Shaping a minibinder against a DUF2292 domain protein

The binder covers a long, exposed beta strand on its target, a DUF2292 domain-containing protein from Selenomonadaceae, along with part of a neighbouring helix and nearby loops. This surface is largely hydrophobic at one end of the strand and rich in charged side chains at the other.

Target sequence: MPAPRLAPGDIPQKAMTYILQGLRTIRYGEIVLVAQDGVLMQVEWSEKRRLDCWQESEDGENSYTERALADLAARIRKDFGLLQYGKLVLIIRKGRLLQLERTEKQRFTGLDGEGI

Starting binder sequence: GPGDLVLYYESALIFFNVDDDEDPDERRRRMERRALRWVERRLRRIYIRDGLRAFIEEVEFDPDINEFRYRVLVVDPRTGREAWAEYTVRFAL

Here is the predicted structure of the unmutated complex.
């Protein structure tokens, strides 16, 4: 018997923990939540590192208070709840969440388009 | 220029449907196919579209956390520079 699907608009605690850990650790990059039929299909981290400017030690976590993370979690849940098919992108610069971008897509049956 | 090689360290957490009656080896193979598809798509979009080459050189699987780890050699054919990137895919069952 298959595991239950996540409910539309839901971000389970396992996923939120993963997202918040990304906010604590990514200095420059993105976190992406992928939705299909409102259901969270996957979460992605992407950290961009320039080879010439790479500093081998970025010790420690980004400076967020617990309250700041809780507020961000609530905002992320709210914005994710608006998605049906597409992505919510968290843009991170200098160890801080700079921007949320929401991109809706429309899927056409019978077309050979690439996923995600 | 040769000073502009940019590396991406990427990870995914994928929610994966599992049938309790499924053969564990077939489940592992389905996970691996899904993970590789994601990694190859990312490499194409990030490196190959920009004229770089990317080769998956190592794959490791951790069954305790259902995680595939890929080491990827990225090559700039214009300069000959090489660097390693890492991609991980973990499945939430």
């Amino acid at each position: 018997m298959p595991a239950p699907r996540l409910a539309p608009g839901d971000i389970p605690q396992k996923a939120m923990t993963y997202i918040l850990q990304g906010l604590r650790t990514i200095r420059y990059g993105e976190i992406v939540l992928v939705a299909q039929d409102g259901v969270l299909m996957q979460v992605e981290w992407s950290e961009k590192r320039r080879l010439d400017c790479w500093q081998e030690s970025e010790d420690g976590e980004n400076s967020y208070t617990e309250r700041a993370l809780a507020d961000l979690a609530a905002r992320i849940r709210k914005d994710f709840g608006l998605l049906q098919y597409g992505k919510l992108v968290l843009i991170i610069r200098k160890g801080r969440l700079l921007q949320l971008e929401r991109t809706e897509k429309q899927r056409f049956t019978g077309l050979d388009g690439e996923g995600i | 220029g040769p000073g502009d090689l940019v590396l991406y360290y990427e990870s995914a957490l994928i929610f994966f449907n599992v049938d309790d009656d499924e053969d564990p080896d077939e489940r592992r193979r389905r996970m691996e196919r899904r993970a590789l598809r994601w990694v190859e798509r990312r490499l194409r979009r990030i490196y190959i579209r920009d004229g770089l080459r990317a080769f998956i050189e190592e794959v490791e699987f951790d069954p305790d956390i259902n995680e595939f780890r890929y080491r990827v050699l990225v090559v700039d054919p214009r300069t000959g520079r090489e660097a390693w990137a890492e991609y991980t895919v973990r499945f939430a069952l």

The first strand of the 93-residue binder pairs with the target through backbone hydrogen bonds, running from target Met41 to Arg49, while the binder's first helix reaches target Gln42 and Glu44. All structures and outcomes here come from computation, not from measured binding. Each variant makes one or two replacements in the reference, meaning the best design so far, and is compared with it. The starting binder is the first reference.

Problem: What happens on changing aspartate 20 to phenylalanine in a binder loop?

Solution: The replacement is predicted to impair binding severely and is dropped. Asp20 only grazes target Met1, yet the variant cannot be placed reliably on the target. So faint a contact does not explain the loss, though the loop itself may need aspartate for its shape or solvation.

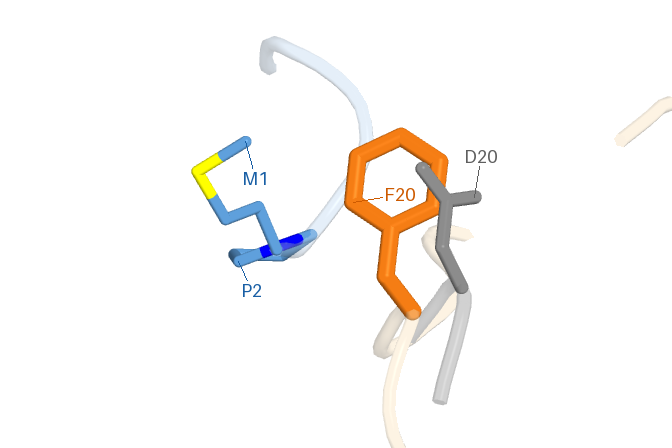
Aspartate 20 to phenylalanine, overlaid on the reference pose near target Met1 and Pro2, with the old side chain gray, the new one orange and target residues blue. These views use one predicted model apiece and draw its polar contacts as dashes; the text counts only contacts that most of the models share.

Problem: How does the binder's first strand respond to changing tyrosine 8 to isoleucine and glutamate 10 to aspartate?

Solution: Together they are predicted to impair binding, so the reference stands. Tyr8 lies against target Lys48, and Glu10 hydrogen-bonds to target Ser46, whereas the variant's position is uncertain. The shorter side chains may fail to reach these partners, but their effects cannot be separated.

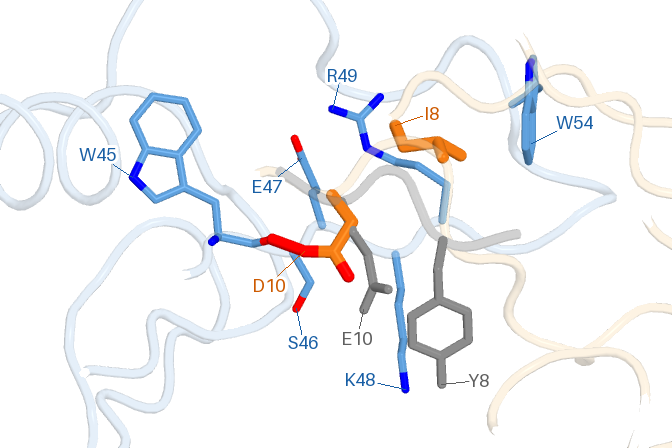
Tyrosine 8 to isoleucine and glutamate 10 to aspartate, opposite target Trp45 through Arg49.

Problem: In the binder's first helix, what comes of changing arginine 41 to methionine?

Solution: This is predicted to improve binding, and the variant becomes the reference. Arg41 brushes target Ile116, while Met41 has no consistent target partner. Elsewhere, binder Val6 gains packing against target Arg50. The benefit may be indirect, since the contacts at position 41 do not account for it.

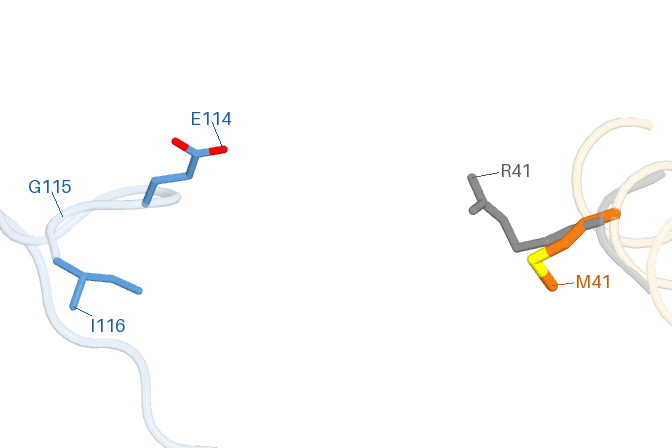
Arginine 41 to methionine, near target Glu114, Gly115 and Ile116.

Problem: What if a variant changes leucine 13 to aspartate in the first strand and arginine 81 to proline in the fourth?

Solution: The pair is predicted to impair binding greatly, and neither is kept. In the reference, Leu13 rests against target Tyr18 and shares a backbone hydrogen bond with target Val43, while Arg81 forms a salt bridge with target Asp52. No dependable arrangement emerges for the variant. A charge in a hydrophobic site could be responsible, as could a proline disrupting a strand.

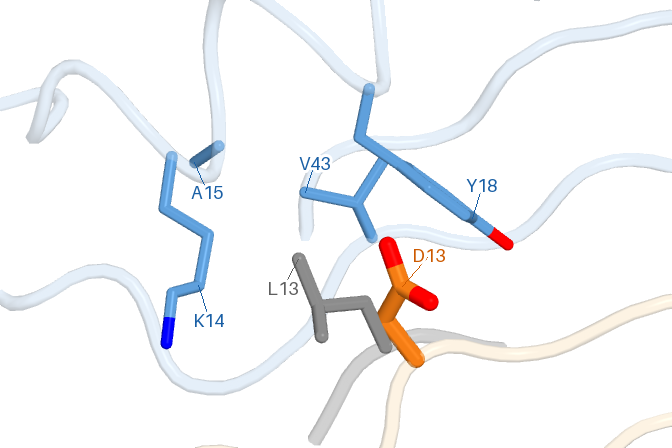
Leucine 13 to aspartate, overlaid on the reference pose beside target Lys14, Ala15, Tyr18 and Val43.

Problem: How does the binder fare with valine 6 to tyrosine in its first strand and alanine 83 to glycine in its fourth?

Solution: Binding is predicted to improve, and both replacements join Met41 in the reference. Like valine, Tyr6 sits against target Lys48 and Arg50, and position 83 stays in marginal contact with target Leu51. An aromatic ring may cover those long, positively charged side chains more fully, although neither replacement is tested alone.

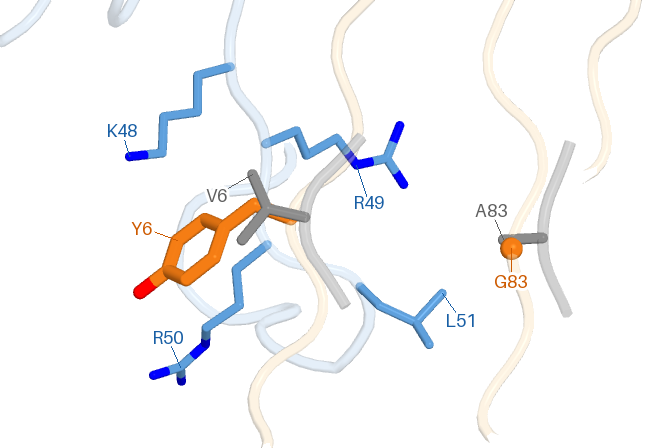
Valine 6 to tyrosine and alanine 83 to glycine, with target Lys48 through Leu51.

Problem: What is the effect of exchanging aromatic residues in the binder's first helix, tryptophan 38 to tyrosine?

Solution: The exchange is predicted to impair binding, so tryptophan stays. Trp38 both packs against target Glu44 and hydrogen-bonds to it. Tyr38 keeps only the packing, and binder Ile14 also loses contact with target Gln42. Tyrosine can donate a hydrogen bond, but its hydroxyl probably sits less suitably than the indole NH.

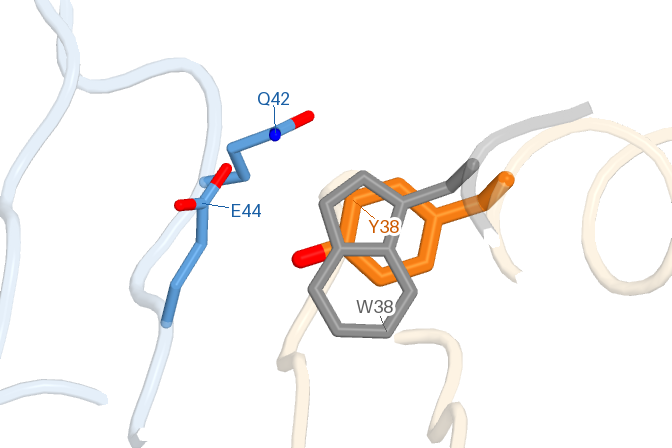
Tryptophan 38 to tyrosine, beside target Gln42 and Glu44.

Problem: What follows from changing aspartate 4 to valine in the binder's opening loop?

Solution: Predicted binding is essentially unchanged, and the reference keeps Asp4. Valine preserves the packing against target Arg50 but gives up aspartate's salt bridge to it. The bridge from binder Arg81 to target Asp52 disappears too. These charge pairs may add little overall, as is common where water competes for them.

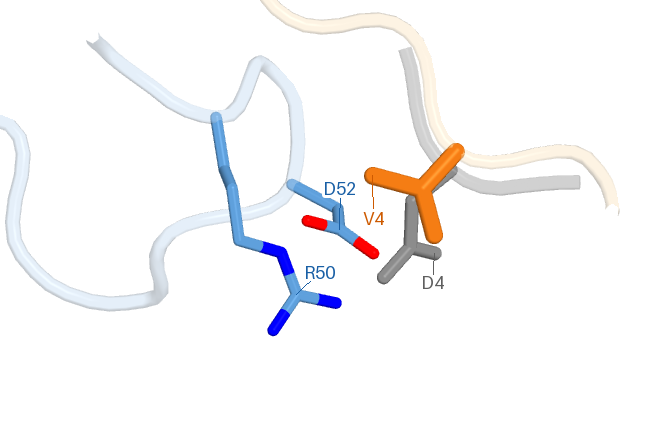
Aspartate 4 to valine, near target Arg50 and Asp52.

Problem: How does isoleucine 46 to arginine, in the binder's first helix, compare with the reference?

Solution: The replacement is predicted to improve binding and is carried forward. Ile46 makes no lasting contact with the target, but Arg46 hydrogen-bonds to target Ser46, which is also the partner of binder Glu10. Arginine's length and polar tip plausibly let the helix reach a site that isoleucine cannot.

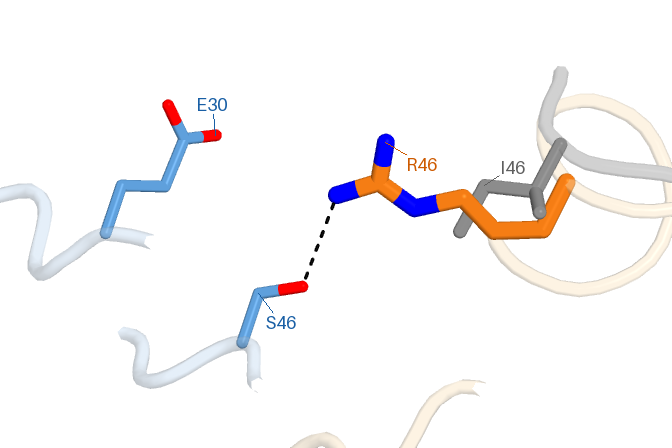
Isoleucine 46 to arginine, with target Glu30 and Ser46.

Problem: What does changing tyrosine 8 to serine do in the binder's first strand?

Solution: It is predicted to impair binding sharply, and Tyr8 remains. The ring packs along target Lys48, whereas serine only skims target Glu47, Lys48 and Arg49. Binder Leu5 also loses its backbone hydrogen bond with target Leu51, and binder Tyr6 loses its packing against target Lys48 and Arg50. Tyr8 therefore seems to steady this whole end of the interface.

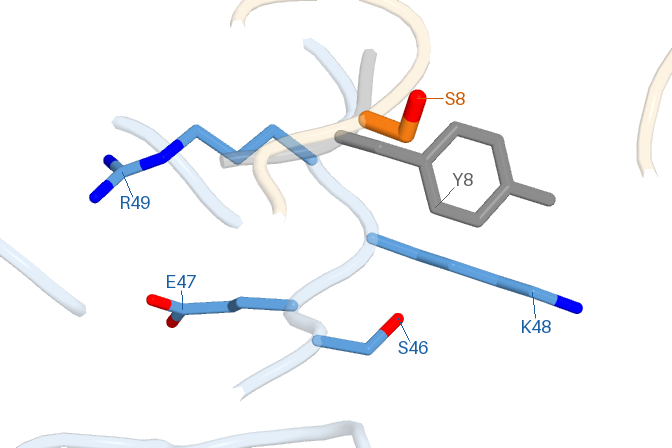
Tyrosine 8 to serine, opposite target Ser46 through Arg49.

Problem: What results when leucine 7 to lysine, in the first strand, accompanies arginine 81 to proline in the fourth?

Solution: This combination is predicted to impair binding heavily and is set aside. Lys7 retains the backbone hydrogen bond with target Arg49 and adds packing against target Leu51, but Pro81 loses the salt bridge to target Asp52. Binder Tyr8 gains contact with target Glu47, while binder Glu10 and Arg46 both lose their hydrogen bonds to target Ser46, and binder Arg45 sits near the like charge of target Lys87. Such scattered changes suggest a shifted interface, which either replacement could cause.

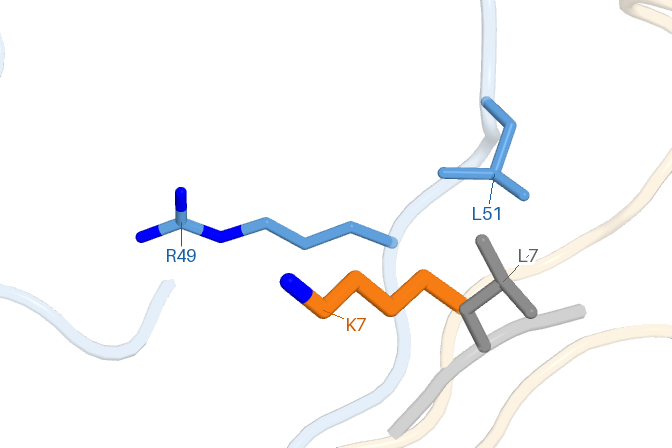
Leucine 7 to lysine, beside target Arg49 and Leu51.

Problem: How do glutamate 10 to phenylalanine, in the first strand, and aspartate 20 to proline, in a loop, work together?

Solution: They are predicted to impair binding by a wide margin, leaving the reference as it is. Phe10 still lies against target Ser46 but cannot make glutamate's hydrogen bond, and binder Arg46 loses its own bond to that serine. Pro20 packs against target Pro2, which Asp20 hardly reaches. The missing hydrogen bonds may matter, but so may the altered loop.

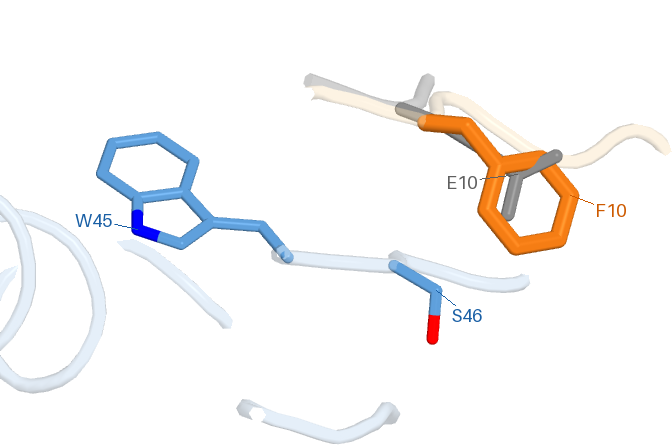
Glutamate 10 to phenylalanine, next to target Trp45 and Ser46.

Problem: In the loop after the binder's first strand, what is the effect of asparagine 17 to aspartate?

Solution: Binding is predicted to stay about the same, and the replacement is not adopted. Asn17 has only a glancing contact with target Arg5. Despite its complementary charge, Asp17 forms no stable contact with that arginine or any other target residue.

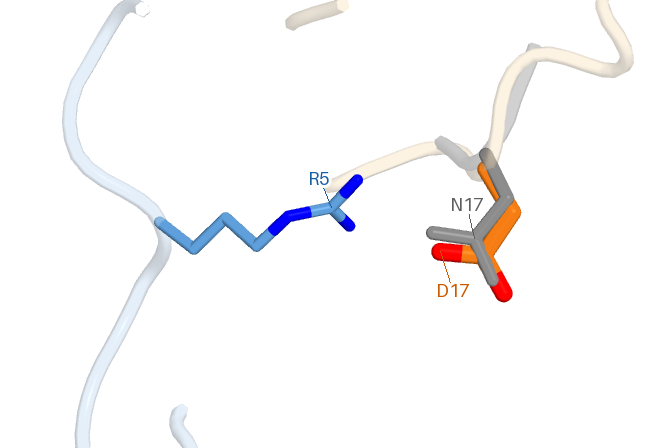
Asparagine 17 to aspartate, near target Arg5.

Problem: What happens with glutamate 10 to glutamine and leucine 13 to lysine, both in the first strand?

Solution: These replacements are predicted to impair binding severely, and both are discarded. In the reference, Glu10 bonds to target Ser46 and Leu13 nestles against target Ala15 and Tyr18. The variant has no well-defined placement. Lysine's charge may suit that hydrophobic patch poorly, though a cost from neutralizing position 10 cannot be excluded.

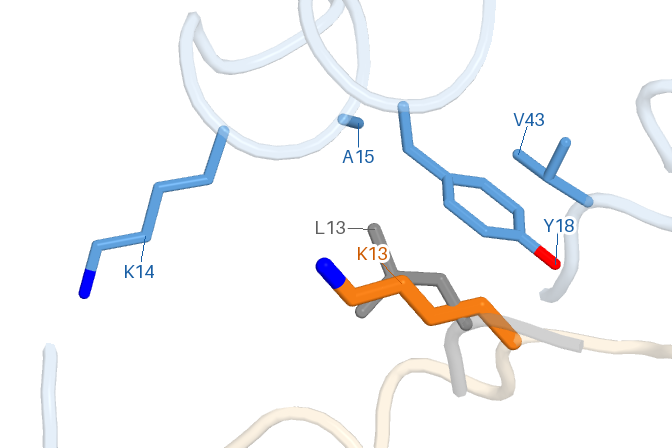
Leucine 13 to lysine, among target Lys14, Ala15, Tyr18 and Val43.

Problem: How does the same strand take leucine 7 to arginine together with leucine 13 to phenylalanine?

Solution: The pair is predicted to impair binding greatly, so both leucines stay. Leu7 and Leu13 make backbone hydrogen bonds with target Arg49 and Val43, respectively, but the variant's contacts are too uncertain to describe. Phenylalanine may be too bulky beside target Ala15 and Tyr18, or Arg7 may be repelled by target Arg49.

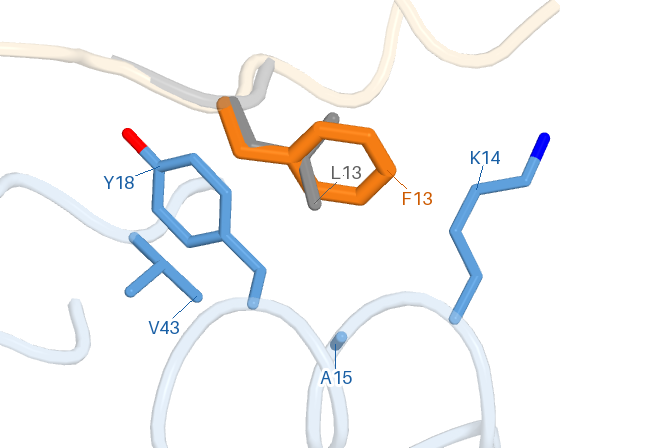
Leucine 13 to phenylalanine, overlaid on the reference pose with target Lys14, Ala15, Tyr18 and Val43.

Problem: What does the single first-strand replacement of glutamate 10 to isoleucine do?

Solution: On its own, it is predicted to impair binding sharply, and Glu10 is retained. Isoleucine's side chain cannot reproduce the hydrogen bond to target Ser46, and the variant finds no reliable seat on the target. Because isoleucine generally suits strands, the loss more likely reflects glutamate's reach and polar end.

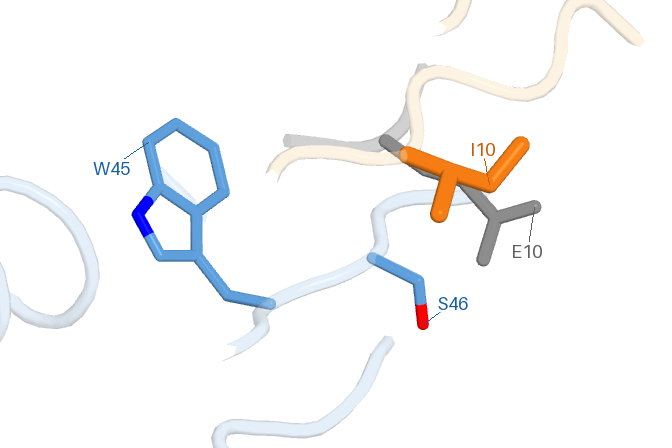
Glutamate 10 to isoleucine, beside target Trp45 and Ser46.

Problem: What comes of changing two first-strand neighbours, serine 11 to leucine and alanine 12 to phenylalanine?

Solution: Jointly they are predicted to impair binding heavily, and the reference holds. Ser11 hydrogen-bonds to target Tyr18, as does the backbone of Ala12. Ser11 also packs against target Trp45 and pairs with its backbone. The variant's binding arrangement is unresolved, perhaps because added bulk at either position crowds the paired strands or because the serine hydroxyl is gone.

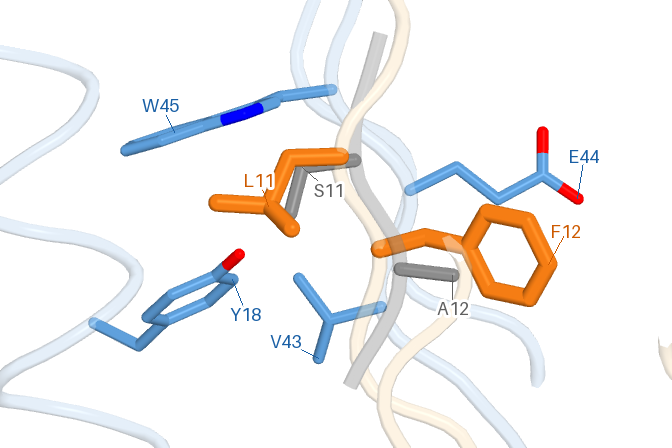
Serine 11 to leucine and alanine 12 to phenylalanine, with target Tyr18, Val43, Glu44 and Trp45.

Problem: How does the binder respond to asparagine 17 to tyrosine in the loop after that strand?

Solution: Predicted binding hardly moves, so Asn17 stays. Its fleeting contact with target Arg5 is lost, and the ring finds no steady partner. As with aspartate here, the result suggests that this side chain contributes little.

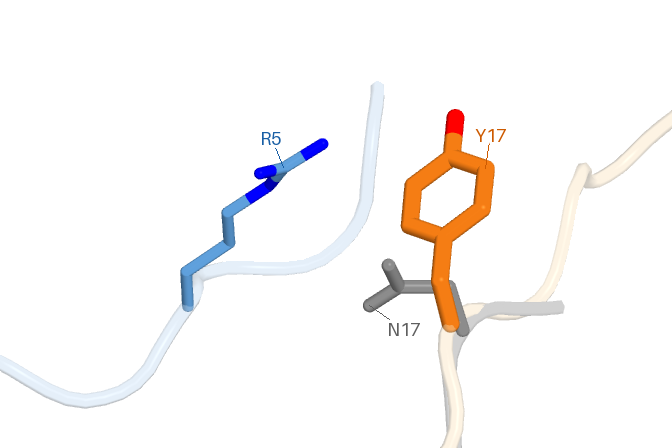
Asparagine 17 to tyrosine, near target Arg5.

The best design overall carries valine 6 to tyrosine, arginine 41 to methionine, isoleucine 46 to arginine and alanine 83 to glycine. Together these are predicted to improve binding greatly over the start, and the interface is modelled with confidence.

Final binder sequence: GPGDLYLYYESALIFFNVDDDEDPDERRRRMERRALRWVEMRLRRRYIRDGLRAFIEEVEFDPDINEFRYRVLVVDPRTGREGWAEYTVRFAL

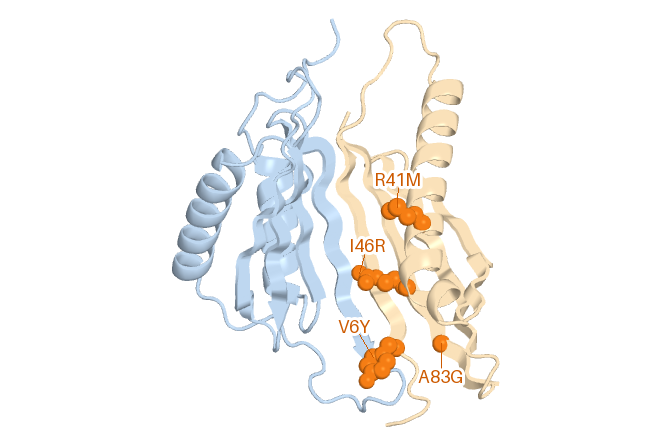
The final complex, with the target pale blue, the binder pale orange and the side chains that differ from the start as orange spheres.

The predictions favor a binder whose backbone pairs with the target from Met41 to Leu51. At the charged end, they favor binder Tyr8 against target Lys48, with Tyr6 against target Lys48 and Arg50, although Tyr6 is tested only alongside Gly83. In the middle, they favor the long polar side chains of binder Glu10 and Arg46 at target Ser46, and the small Ser11 and Ala12 near target Tyr18. At the hydrophobic end, binder Leu13 covers target Ala15 and Tyr18, while the unvaried Phe15 fits among target Leu6, Pro12, Ala15, Leu40 and Met41. In the binder helix, Trp38 is preferred for its hydrogen bond to target Glu44, and Met41 helps without a steady contact.

The clearest things to avoid, by these predictions, are serine at binder position 8, isoleucine at 10, phenylalanine at 20 and, less severely, tyrosine at 38. Paired replacements also caution against charge or extra bulk at 13, large residues at 11 and 12, positive charge at 7 and proline at 81, though none of these is isolated. Binder positions 4 and 17 tolerate the replacements tried.